# Designing a helical minibinder against a barstar-domain protein

The site on this barstar (barnase inhibitor) domain-containing protein from Micrococcales poses a mixed chemical problem. Nonpolar side chains lie among charges of both signs, so a binder has to cover a greasy surface while accommodating its polar neighbors. Every complex described here was modeled, and every binding outcome is a prediction drawn from those models, not a measurement.

Target sequence: MTTDWIAMPGSPTLEEKSEPYLVRASESGHLRQFLSSAGASVVDVDLGDSTSLVDVVGVLREGLEFPSWCGSGWDAVHDAFPELRAAWPLPLAIVVAGLPKLMAAKPHLALNTVLGLSRLCEEFSIAGDQVLVFYVGDRWDD

Starting binder: MSEEQKKRKKRLLRKFRKIFRIILQLIKDALESGESNFTEEDIEELAEDFEEFVEEQLRRLEEEEQ

The predicted pose of the binder on its target:
Amino acid sequence: MTTDWIAMPGSPTLEEKSEPYLVRASESGHLRQFLSSAGASVVDVDLGDSTSLVDVVGVLREGLEFPSWCGSGWDAVHDAFPELRAAWPLPLAIVVAGLPKLMAAKPHLALNTVLGLSRLCEEFSIAGDQVLVFYVGDRWDD
Amino acid sequence: MSEEQKKRKKRLLRKFRKIFRIILQLIKDALESGESNFTEEDIEELAEDFEEFVEEQLRRLEEEEQ
């Protein structure tokens, strides 16, 4: 069964058509309209109060409704991959708030989160599924 | 090299550039704080994490060419 891939618009909402997608807070409404019209499932997570990898994965576990056996690191997220494919209608958009705050407070964690989510999206892509991550924040405003 | 692989390489390079800009912003913020515990070792760790990611991504691309 083939899922139609949504194409990223070249609009002001998305700076360049490449990951990581950085979205101005003022454009959040336009992003959501785009995702709705594209038929994407949307999951919201907020990383702004995270202080550790366990916190980041915990926020993802709650937002993505990970199975109860899932552990607390990036390996655990990757181990839950088959269940995530079964649980969510695809394409799936993960709308991430709080990255600018995390960047200020925990630079290593912020970078590792961006890299970890990029790896997750790549695993879905290899399986033929589209998962997108959008980082919404005031820092991306002019 | 196929047109599809050329497009994939181009997208990957843009991704690397955007992540690099995020790293520069992280460093700029730390330097501007003036009271940061952010050290040369922290910069090296950010760079190592990014380099490892880049190497991983390029290895995956090369494997797909085979």

The 66-residue binder presented two helices joined by a loop. Each round changed the best design so far, at the binder residues named in its heading.

## 1. Lys15, Lys18 and Ile23

The first round put arginine in place of Lys15, tyrosine in place of Lys18 and valine in place of Ile23, all in the first helix. Lys15 had engaged the target's Glu19 and Ser118, Lys18 its backbone at Ser18 and Pro20, and Ile23 its Leu111. The result was a far poorer predicted binder. Arg15 paired with the target's Glu19 and Glu122, and Val23 kept its contact. Tyr18 traded lysine's backbone hydrogen bonds for one to Glu16, a possible cost that was not isolated.

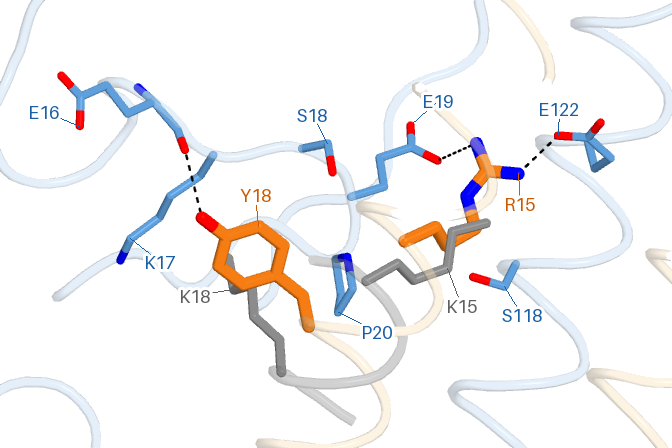
Tyrosine in place of Lys18 and arginine in place of Lys15 near target Glu16 to Pro20, Ser118 and Glu122, with old side chains gray, new ones orange and target residues blue. These views use one predicted model apiece and draw its polar contacts as dashes; a bond that most other predictions lack is treated as absent in the text.

## 2. Arg8, Arg14 and Phe53

Methionine went in place of Arg8, leucine in place of Arg14 and tryptophan in place of Phe53. The arginines had respectively paired with the target's Glu122 and grazed its Ser18, while Phe53 lay against its Leu115, Ser118 and Arg119. This was a far poorer predicted binder, with no reliable placement on the target. Lost charge or the bulkier ring could have been responsible.

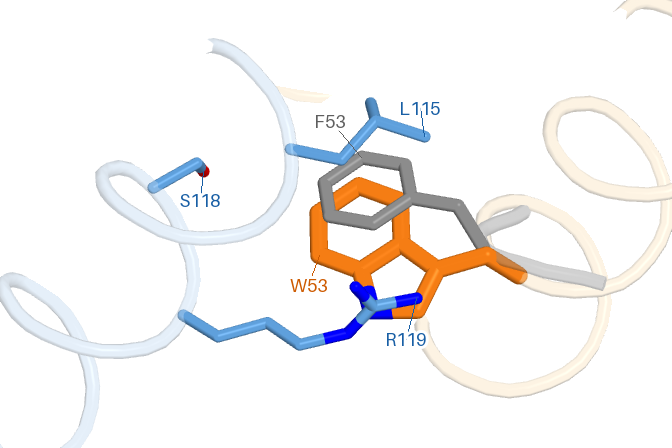
Tryptophan in place of Phe53, overlaid on the earlier pose beside target Leu115, Ser118 and Arg119.

## 3. Arg17, Gln25 and Asp42

The changes were lysine in place of Arg17, alanine in place of Gln25 and glutamate in place of Asp42. The old residues had contacted the target's Glu16, Met103 and His108, respectively. A poorer predicted binder emerged, in a shifted pose. Lys17 and Ala25 found no lasting partner and Glu42 only brushed His108, so the loss may have been shared.

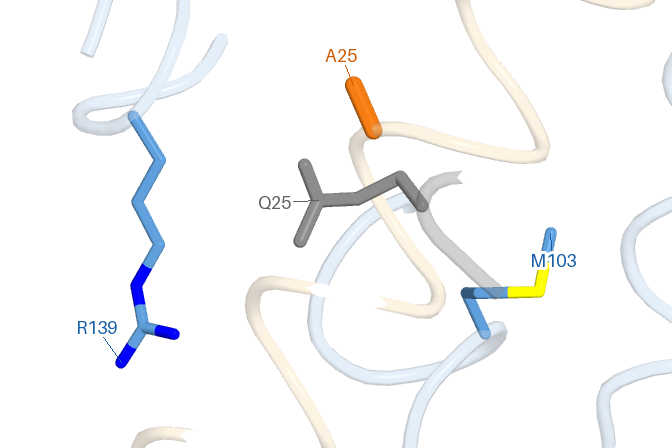
Alanine in place of Gln25, near target Met103 and Arg139.

## 4. Arg14 and Ile23

Leucine in place of Arg14, which skimmed the target's Ser18, came with methionine in place of Ile23, which rested on its Leu111. The pair made a far poorer predicted binder that lacked a dependable pose. Leu14 also appeared in round 2, which cast suspicion on it without clearing methionine.

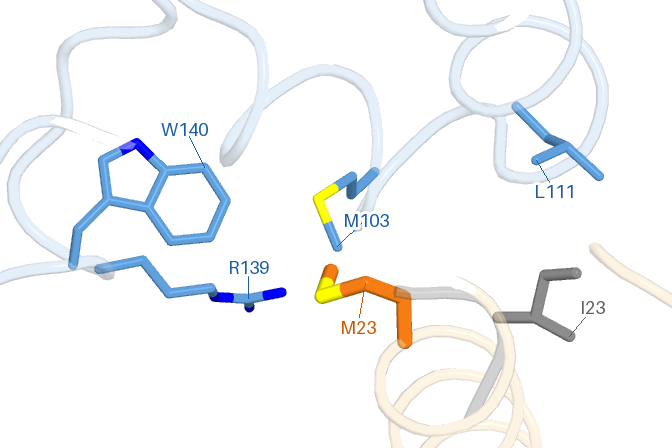
Methionine in place of Ile23, overlaid on the earlier pose near target Met103, Leu111, Arg139 and Trp140.

## 5. Gln25 and Gln57

This round put lysine in place of Gln25, which lay on the target's Met103, and glutamate in place of Gln57, which had no regular partner. It gave a better predicted binder, and both changes were carried forward. The pose shifted, with Lys25 forming a salt bridge to the target's Asp142 and Glu57 another to its Arg119. Matching charges at separate edges probably helped, though neither change was tested alone.

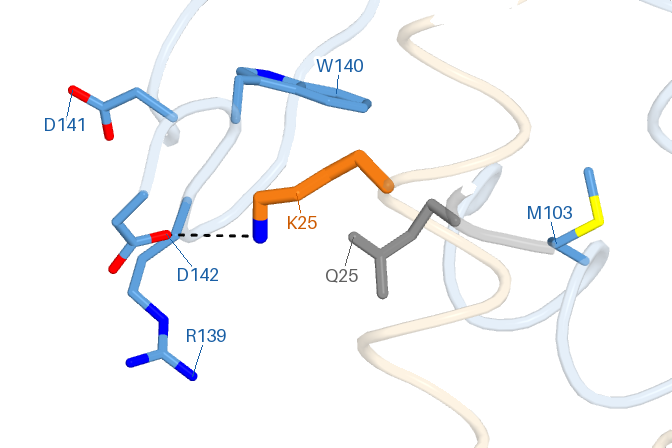
Lysine in place of Gln25, with target Met103 and Arg139 to Asp142.

## 6. Leu12 and Leu26

Glutamine went in place of Leu12, which touched the target's Glu122, and alanine in place of Leu26, which nestled among its Leu99, Pro100, Met103 and Trp140. The variant was a far poorer predicted binder. Gln12 hydrogen-bonded to Glu122, but Ala26 reached only Met103. Lost nonpolar packing seemed the likelier cause.

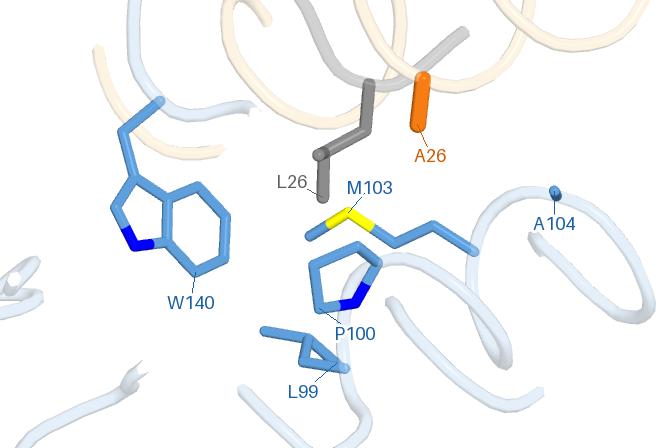
Alanine in place of Leu26, among target Leu99, Pro100, Met103, Ala104 and Trp140.

## 7. Ile22

The only change was leucine in place of Ile22, which sat against the target's Pro20, Leu22 and Trp140. It produced a comparable predicted binder and was not kept. Leucine touched the same residues, suggesting that either branching pattern fitted here.

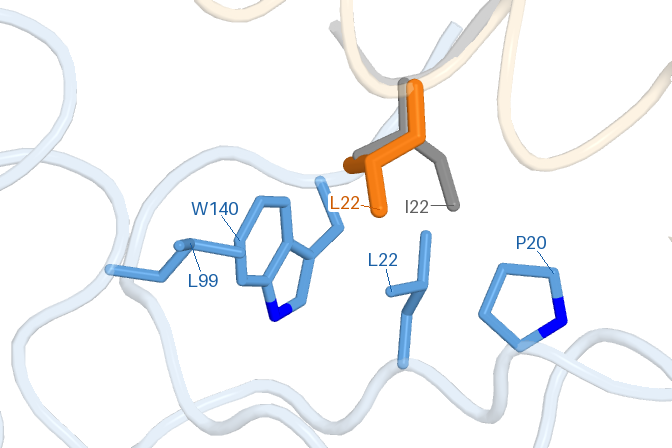
Leucine in place of Ile22, beside target Pro20, Leu22, Leu99 and Trp140.

## 8. Asp49

In the second helix, glutamate went in place of Asp49, a hydrogen-bond partner of the target's His108. This better predicted binder became the best design so far. Glu49 kept that bond, and the binder's Lys25 gained contact with the target's Trp140. The extra methylene may have let the acid reach its partner more comfortably, though the contacts did not establish that.

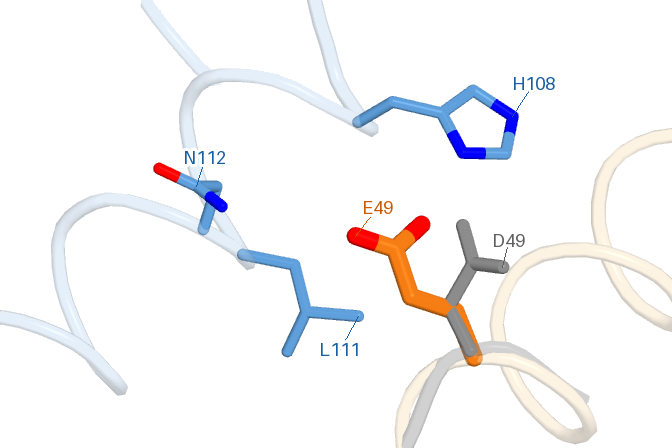
Glutamate in place of Asp49, near target His108, Leu111 and Asn112.

## 9. Glu45, Leu46 and Phe50

The second helix received glutamine in place of Glu45, arginine in place of Leu46 and methionine in place of Phe50. Glu45 had grazed the target's His108, Leu46 had covered its Pro107, His108 and Leu111, and Phe50 its Leu111 and Leu115. Together they made a far poorer predicted binder, in a different pose. Arg46 and Met50 lay against the target's Pro107, away from its leucines, and Gln45 had no stable contact. A charge on this nonpolar face plausibly displaced the helix.

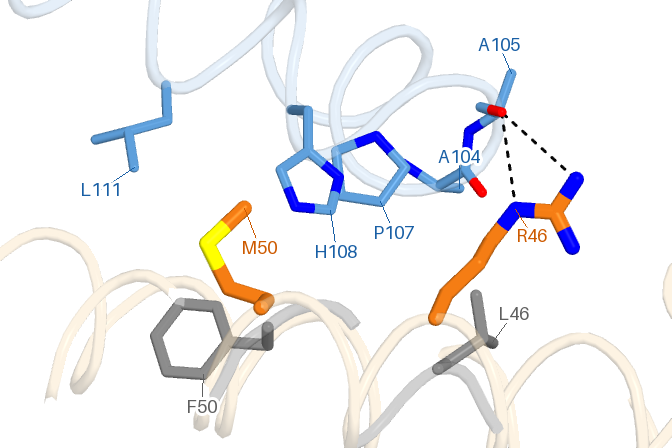
Arginine in place of Leu46 and methionine in place of Phe50, with the old binder overlaid on the new pose near target Ala104, Pro107, His108 and Leu111.

## 10. Lys25, Glu49 and Phe50

Leucine went in place of both Lys25 and Glu49, and arginine in place of Phe50. Lys25 had contacted the target's Trp140 and Asp142, Glu49 its His108, and Phe50 its Leu111 and Leu115. No convincing pose was found for this far poorer predicted binder. Removing polar partners and aiming a charge at leucines could each have hurt.

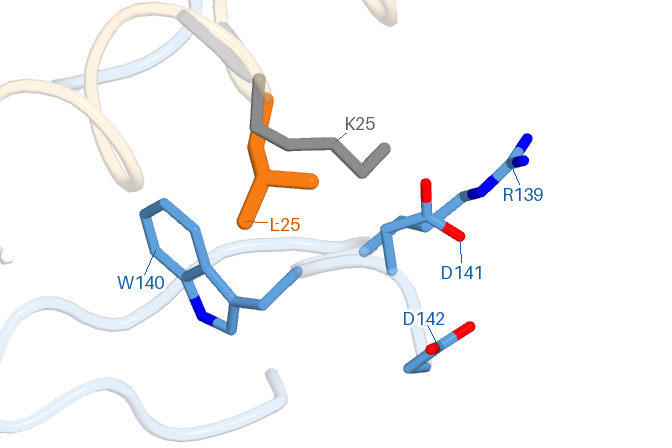
Leucine in place of Lys25, near target Arg139 to Asp142.

## 11. Glu45 and Glu57

Leucine in place of Glu45, at the fringe of the target's His108, accompanied isoleucine in place of Glu57, the partner of its Arg119. The outcome was a far poorer predicted binder whose placement was uncertain. Isoleucine cannot form a salt bridge, a plausible reason, although Leu45 may have contributed.

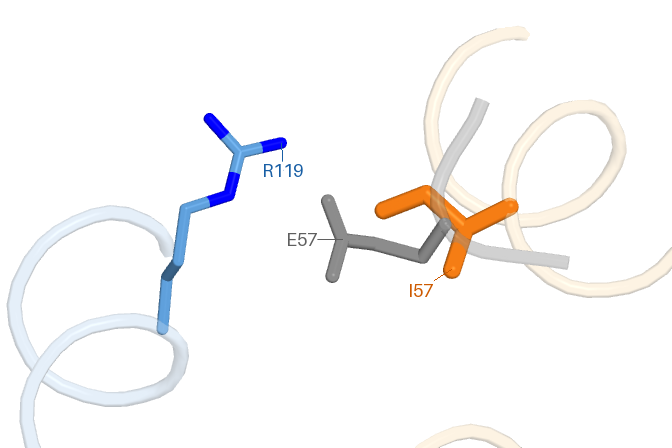
Isoleucine in place of Glu57, overlaid on the earlier pose beside target Arg119.

## 12. Glu49 and Glu57

Aspartate went in place of both Glu49 and Glu57, which bonded to the target's His108 and Arg119, respectively. The shorter acids yielded a far poorer predicted binder. Both kept their partners, although the binder's Arg8 lost its salt bridge to the target's Glu122. The drop exceeded the gain of round 8, suggesting that length mattered at position 57 as well as 49.

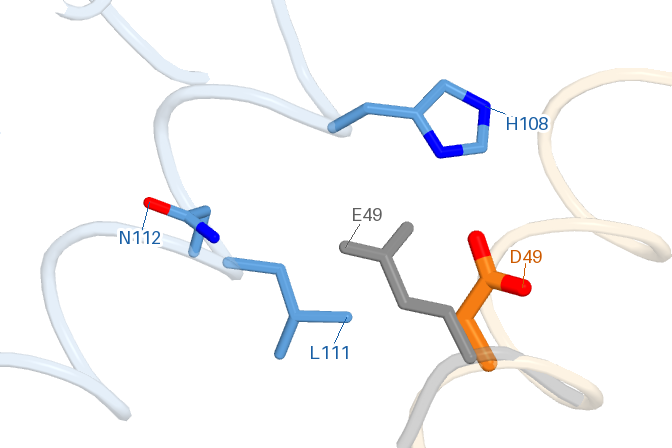
Aspartate in place of Glu49, near target His108, Leu111 and Asn112.

## 13. Lys18, Lys25 and Glu57

This round combined arginine in place of Lys18, tyrosine in place of Lys25 and aspartate in place of Glu57. Lys18 had gripped the target's loop around Glu16 to Pro20, Lys25 had paired with its Asp142, and Glu57 with its Arg119. The design was a far poorer predicted binder. Arg18 lost the backbone bond to Ser18, and Tyr25 exchanged its salt bridge for a backbone bond to the target's Arg139. Asp57 still paired with Arg119 but, given round 12, remained a suspect.

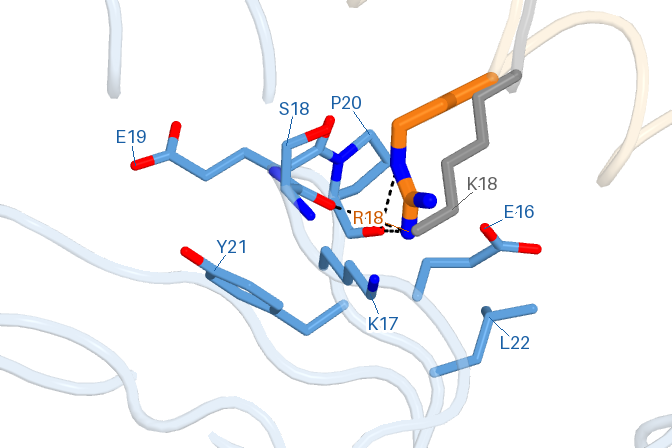
Arginine in place of Lys18, along target Glu16 to Leu22.

## 14. Lys15, Glu35 and Glu45

Leucine went in place of Lys15, alanine in place of the loop's Glu35 and glutamine in place of Glu45. Lys15 had bonded to the target's Glu19, Glu122 and Ser118, while the glutamates had only brushed its Ala104 and His108. This gave a poorer predicted binder. Leu15 lay on the target's Glu19 and Pro20 without those bonds, and the other contacts stayed marginal. The cause could not be assigned to one change.

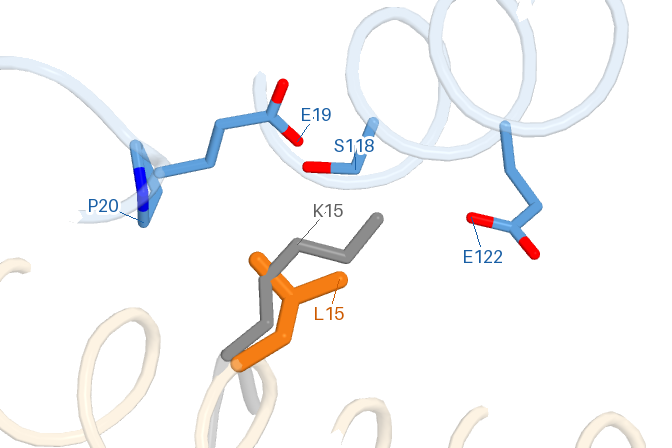
Leucine in place of Lys15, near target Glu19, Pro20, Ser118 and Glu122.

## 15. Lys18

Glycine was tried in place of Lys18, which paired with the target's Glu16 and hydrogen-bonded to its backbone at Ser18 and Pro20. Alone, it made a poorer predicted binder. Gly18 scarcely reached Pro20. The missing side chain probably explained the loss, perhaps along with glycine's tendency to loosen a helix.

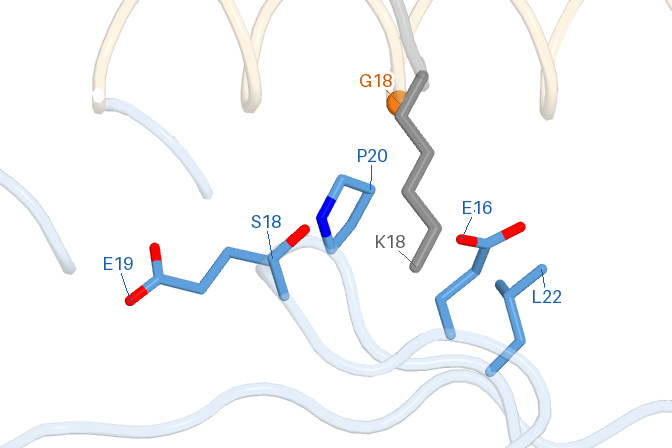
Glycine in place of Lys18, near target Glu16, Ser18, Glu19, Pro20 and Leu22.

## 16. Glu64

Alanine went in place of Glu64, which made only glancing contact with the target's Ile126. The variant was an essentially equal predicted binder and was set aside. Ala64 had no persistent contact, consistent with a peripheral position.

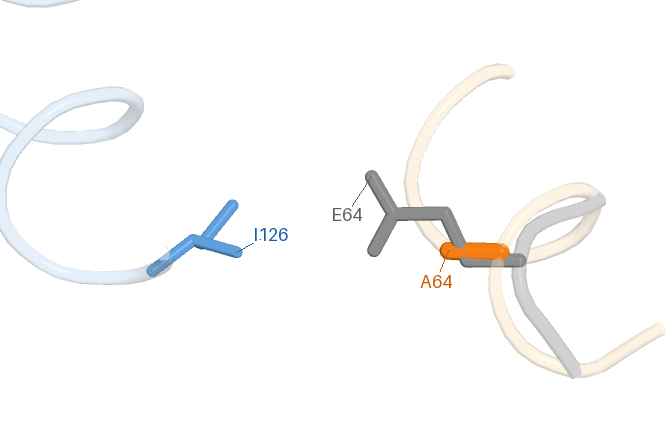
Alanine in place of Glu64, near target Ile126.

## 17. Ile23 and Leu26

Histidine went in place of Ile23, which touched the target's Met103 and Leu111, and glutamate in place of Leu26, which packed around its Met103 and Trp140. A far poorer predicted binder resulted, docked differently. His23 lay on the target's Pro100 and Met103, while Glu26 merely grazed its Arg139. Burying polar groups in this greasy patch was probably too costly.

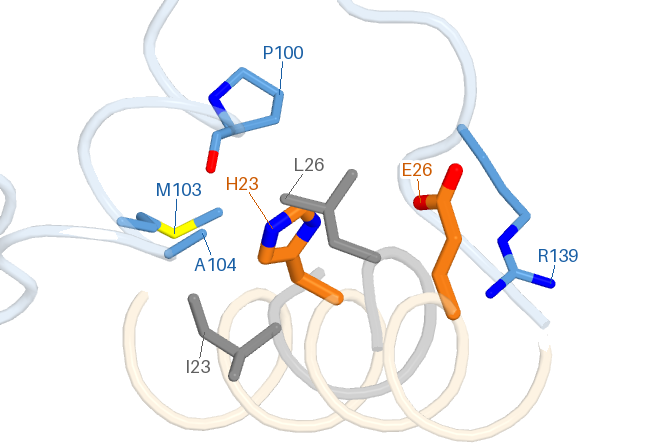
Histidine in place of Ile23 and glutamate in place of Leu26, with the old binder overlaid on the new pose near target Pro100, Met103, Ala104 and Arg139.

## 18. Glu63

Arginine was put in place of Glu63, which had no steady contact with the target. It was neither a better nor a poorer predicted binder, and was not retained. Arg63 also stayed clear of the target, which likely explained why reversing the charge mattered little.

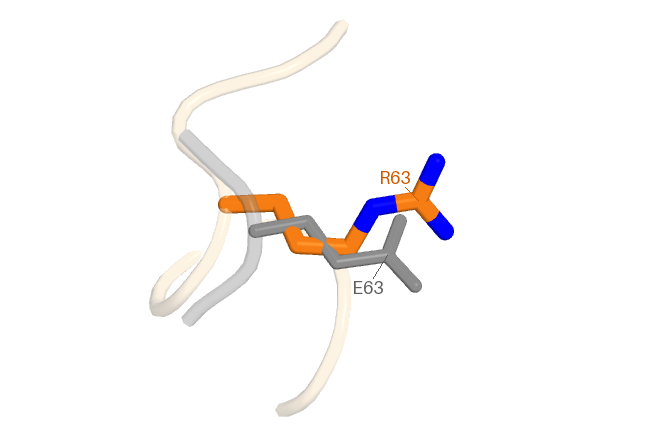
Arginine in place of Glu63, with no target residue close enough to be drawn.

## 19. Lys15, Ile22 and Asp29

The changes were methionine in place of Lys15, leucine in place of Ile22 and isoleucine in place of Asp29. Lys15 had bonded to the target's Glu19, Glu122 and Ser118, Ile22 had touched its Pro20 and Leu22, and Asp29 had sat near its like-charged Asp142. The combination was a better predicted binder and was kept. Met15 rested on Glu19, the binder's Leu22 reached the target's Met103 and Val114, and Ile29 covered its Met103, Ala104 and Arg139. Replacing repulsion with packing at 29 was a plausible source of the gain, though it was not isolated. Lysine's salt bridges at 15 were apparently dispensable in this setting.

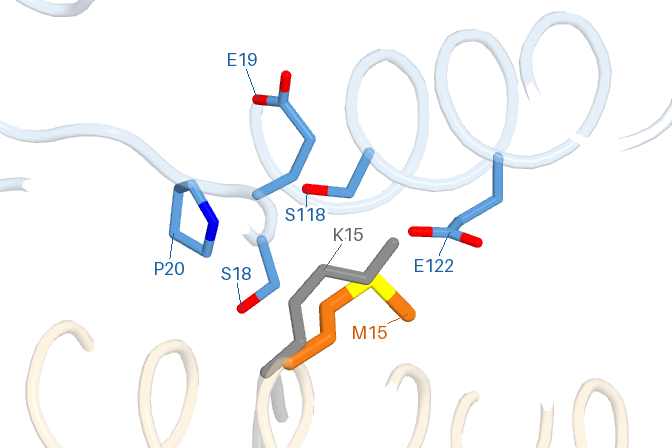
Methionine in place of Lys15, near target Ser18, Glu19, Pro20, Ser118 and Glu122.

## The resulting design

Round 19 gave the best design overall, a far better predicted binder than the start, with a confidently modeled interface. It carried Met15, Leu22, Lys25, Ile29, Glu49 and Glu57.

Final binder: MSEEQKKRKKRLLRMFRKIFRLILKLIKIALESGESNFTEEDIEELAEEFEEFVEEELRRLEEEEQ

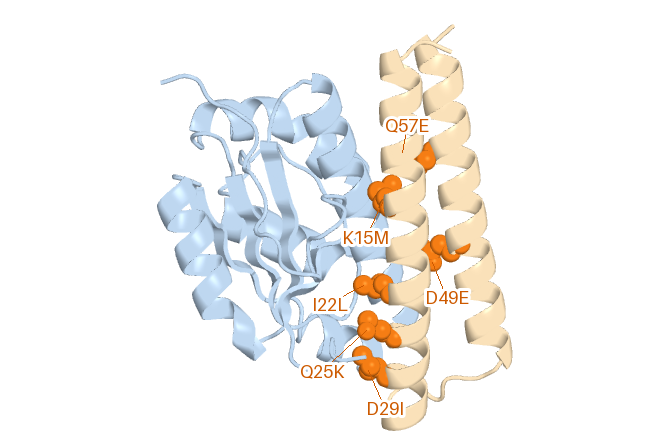
The whole final complex, with the target pale blue, the binder pale orange and side chains that differ from the start as orange spheres.

## What this target wants from a binder

The predictions favored a nonpolar center over the target's Met103, Pro107, Leu111, Val114 and Leu115. The binder supplied it through aliphatic side chains at 19, 22, 23, 26, 29 and 46, together with Phe53. Variants that shrank Leu26, or put polar or charged groups at 23, 26, 46 or 50, were all far poorer predicted binders, though each carried several changes.

Around that center, the predictions favored long polar side chains. Lys18 bonded to the target's backbone at Ser18 and Pro20, and Glu57 paired with its Arg119. Glu49 bonded to the target's His108 or, in the final model, its Asn112. Lys25 ended up against the target's Trp140, with the binder's Lys28 pairing with Asp142. The models argued against stripping the side chain from 18, shortening the acids at 49 and 57 and, more tentatively, using leucine at 14 or an acid at 29. The changes tried at binder positions 63 and 64 made little predicted difference.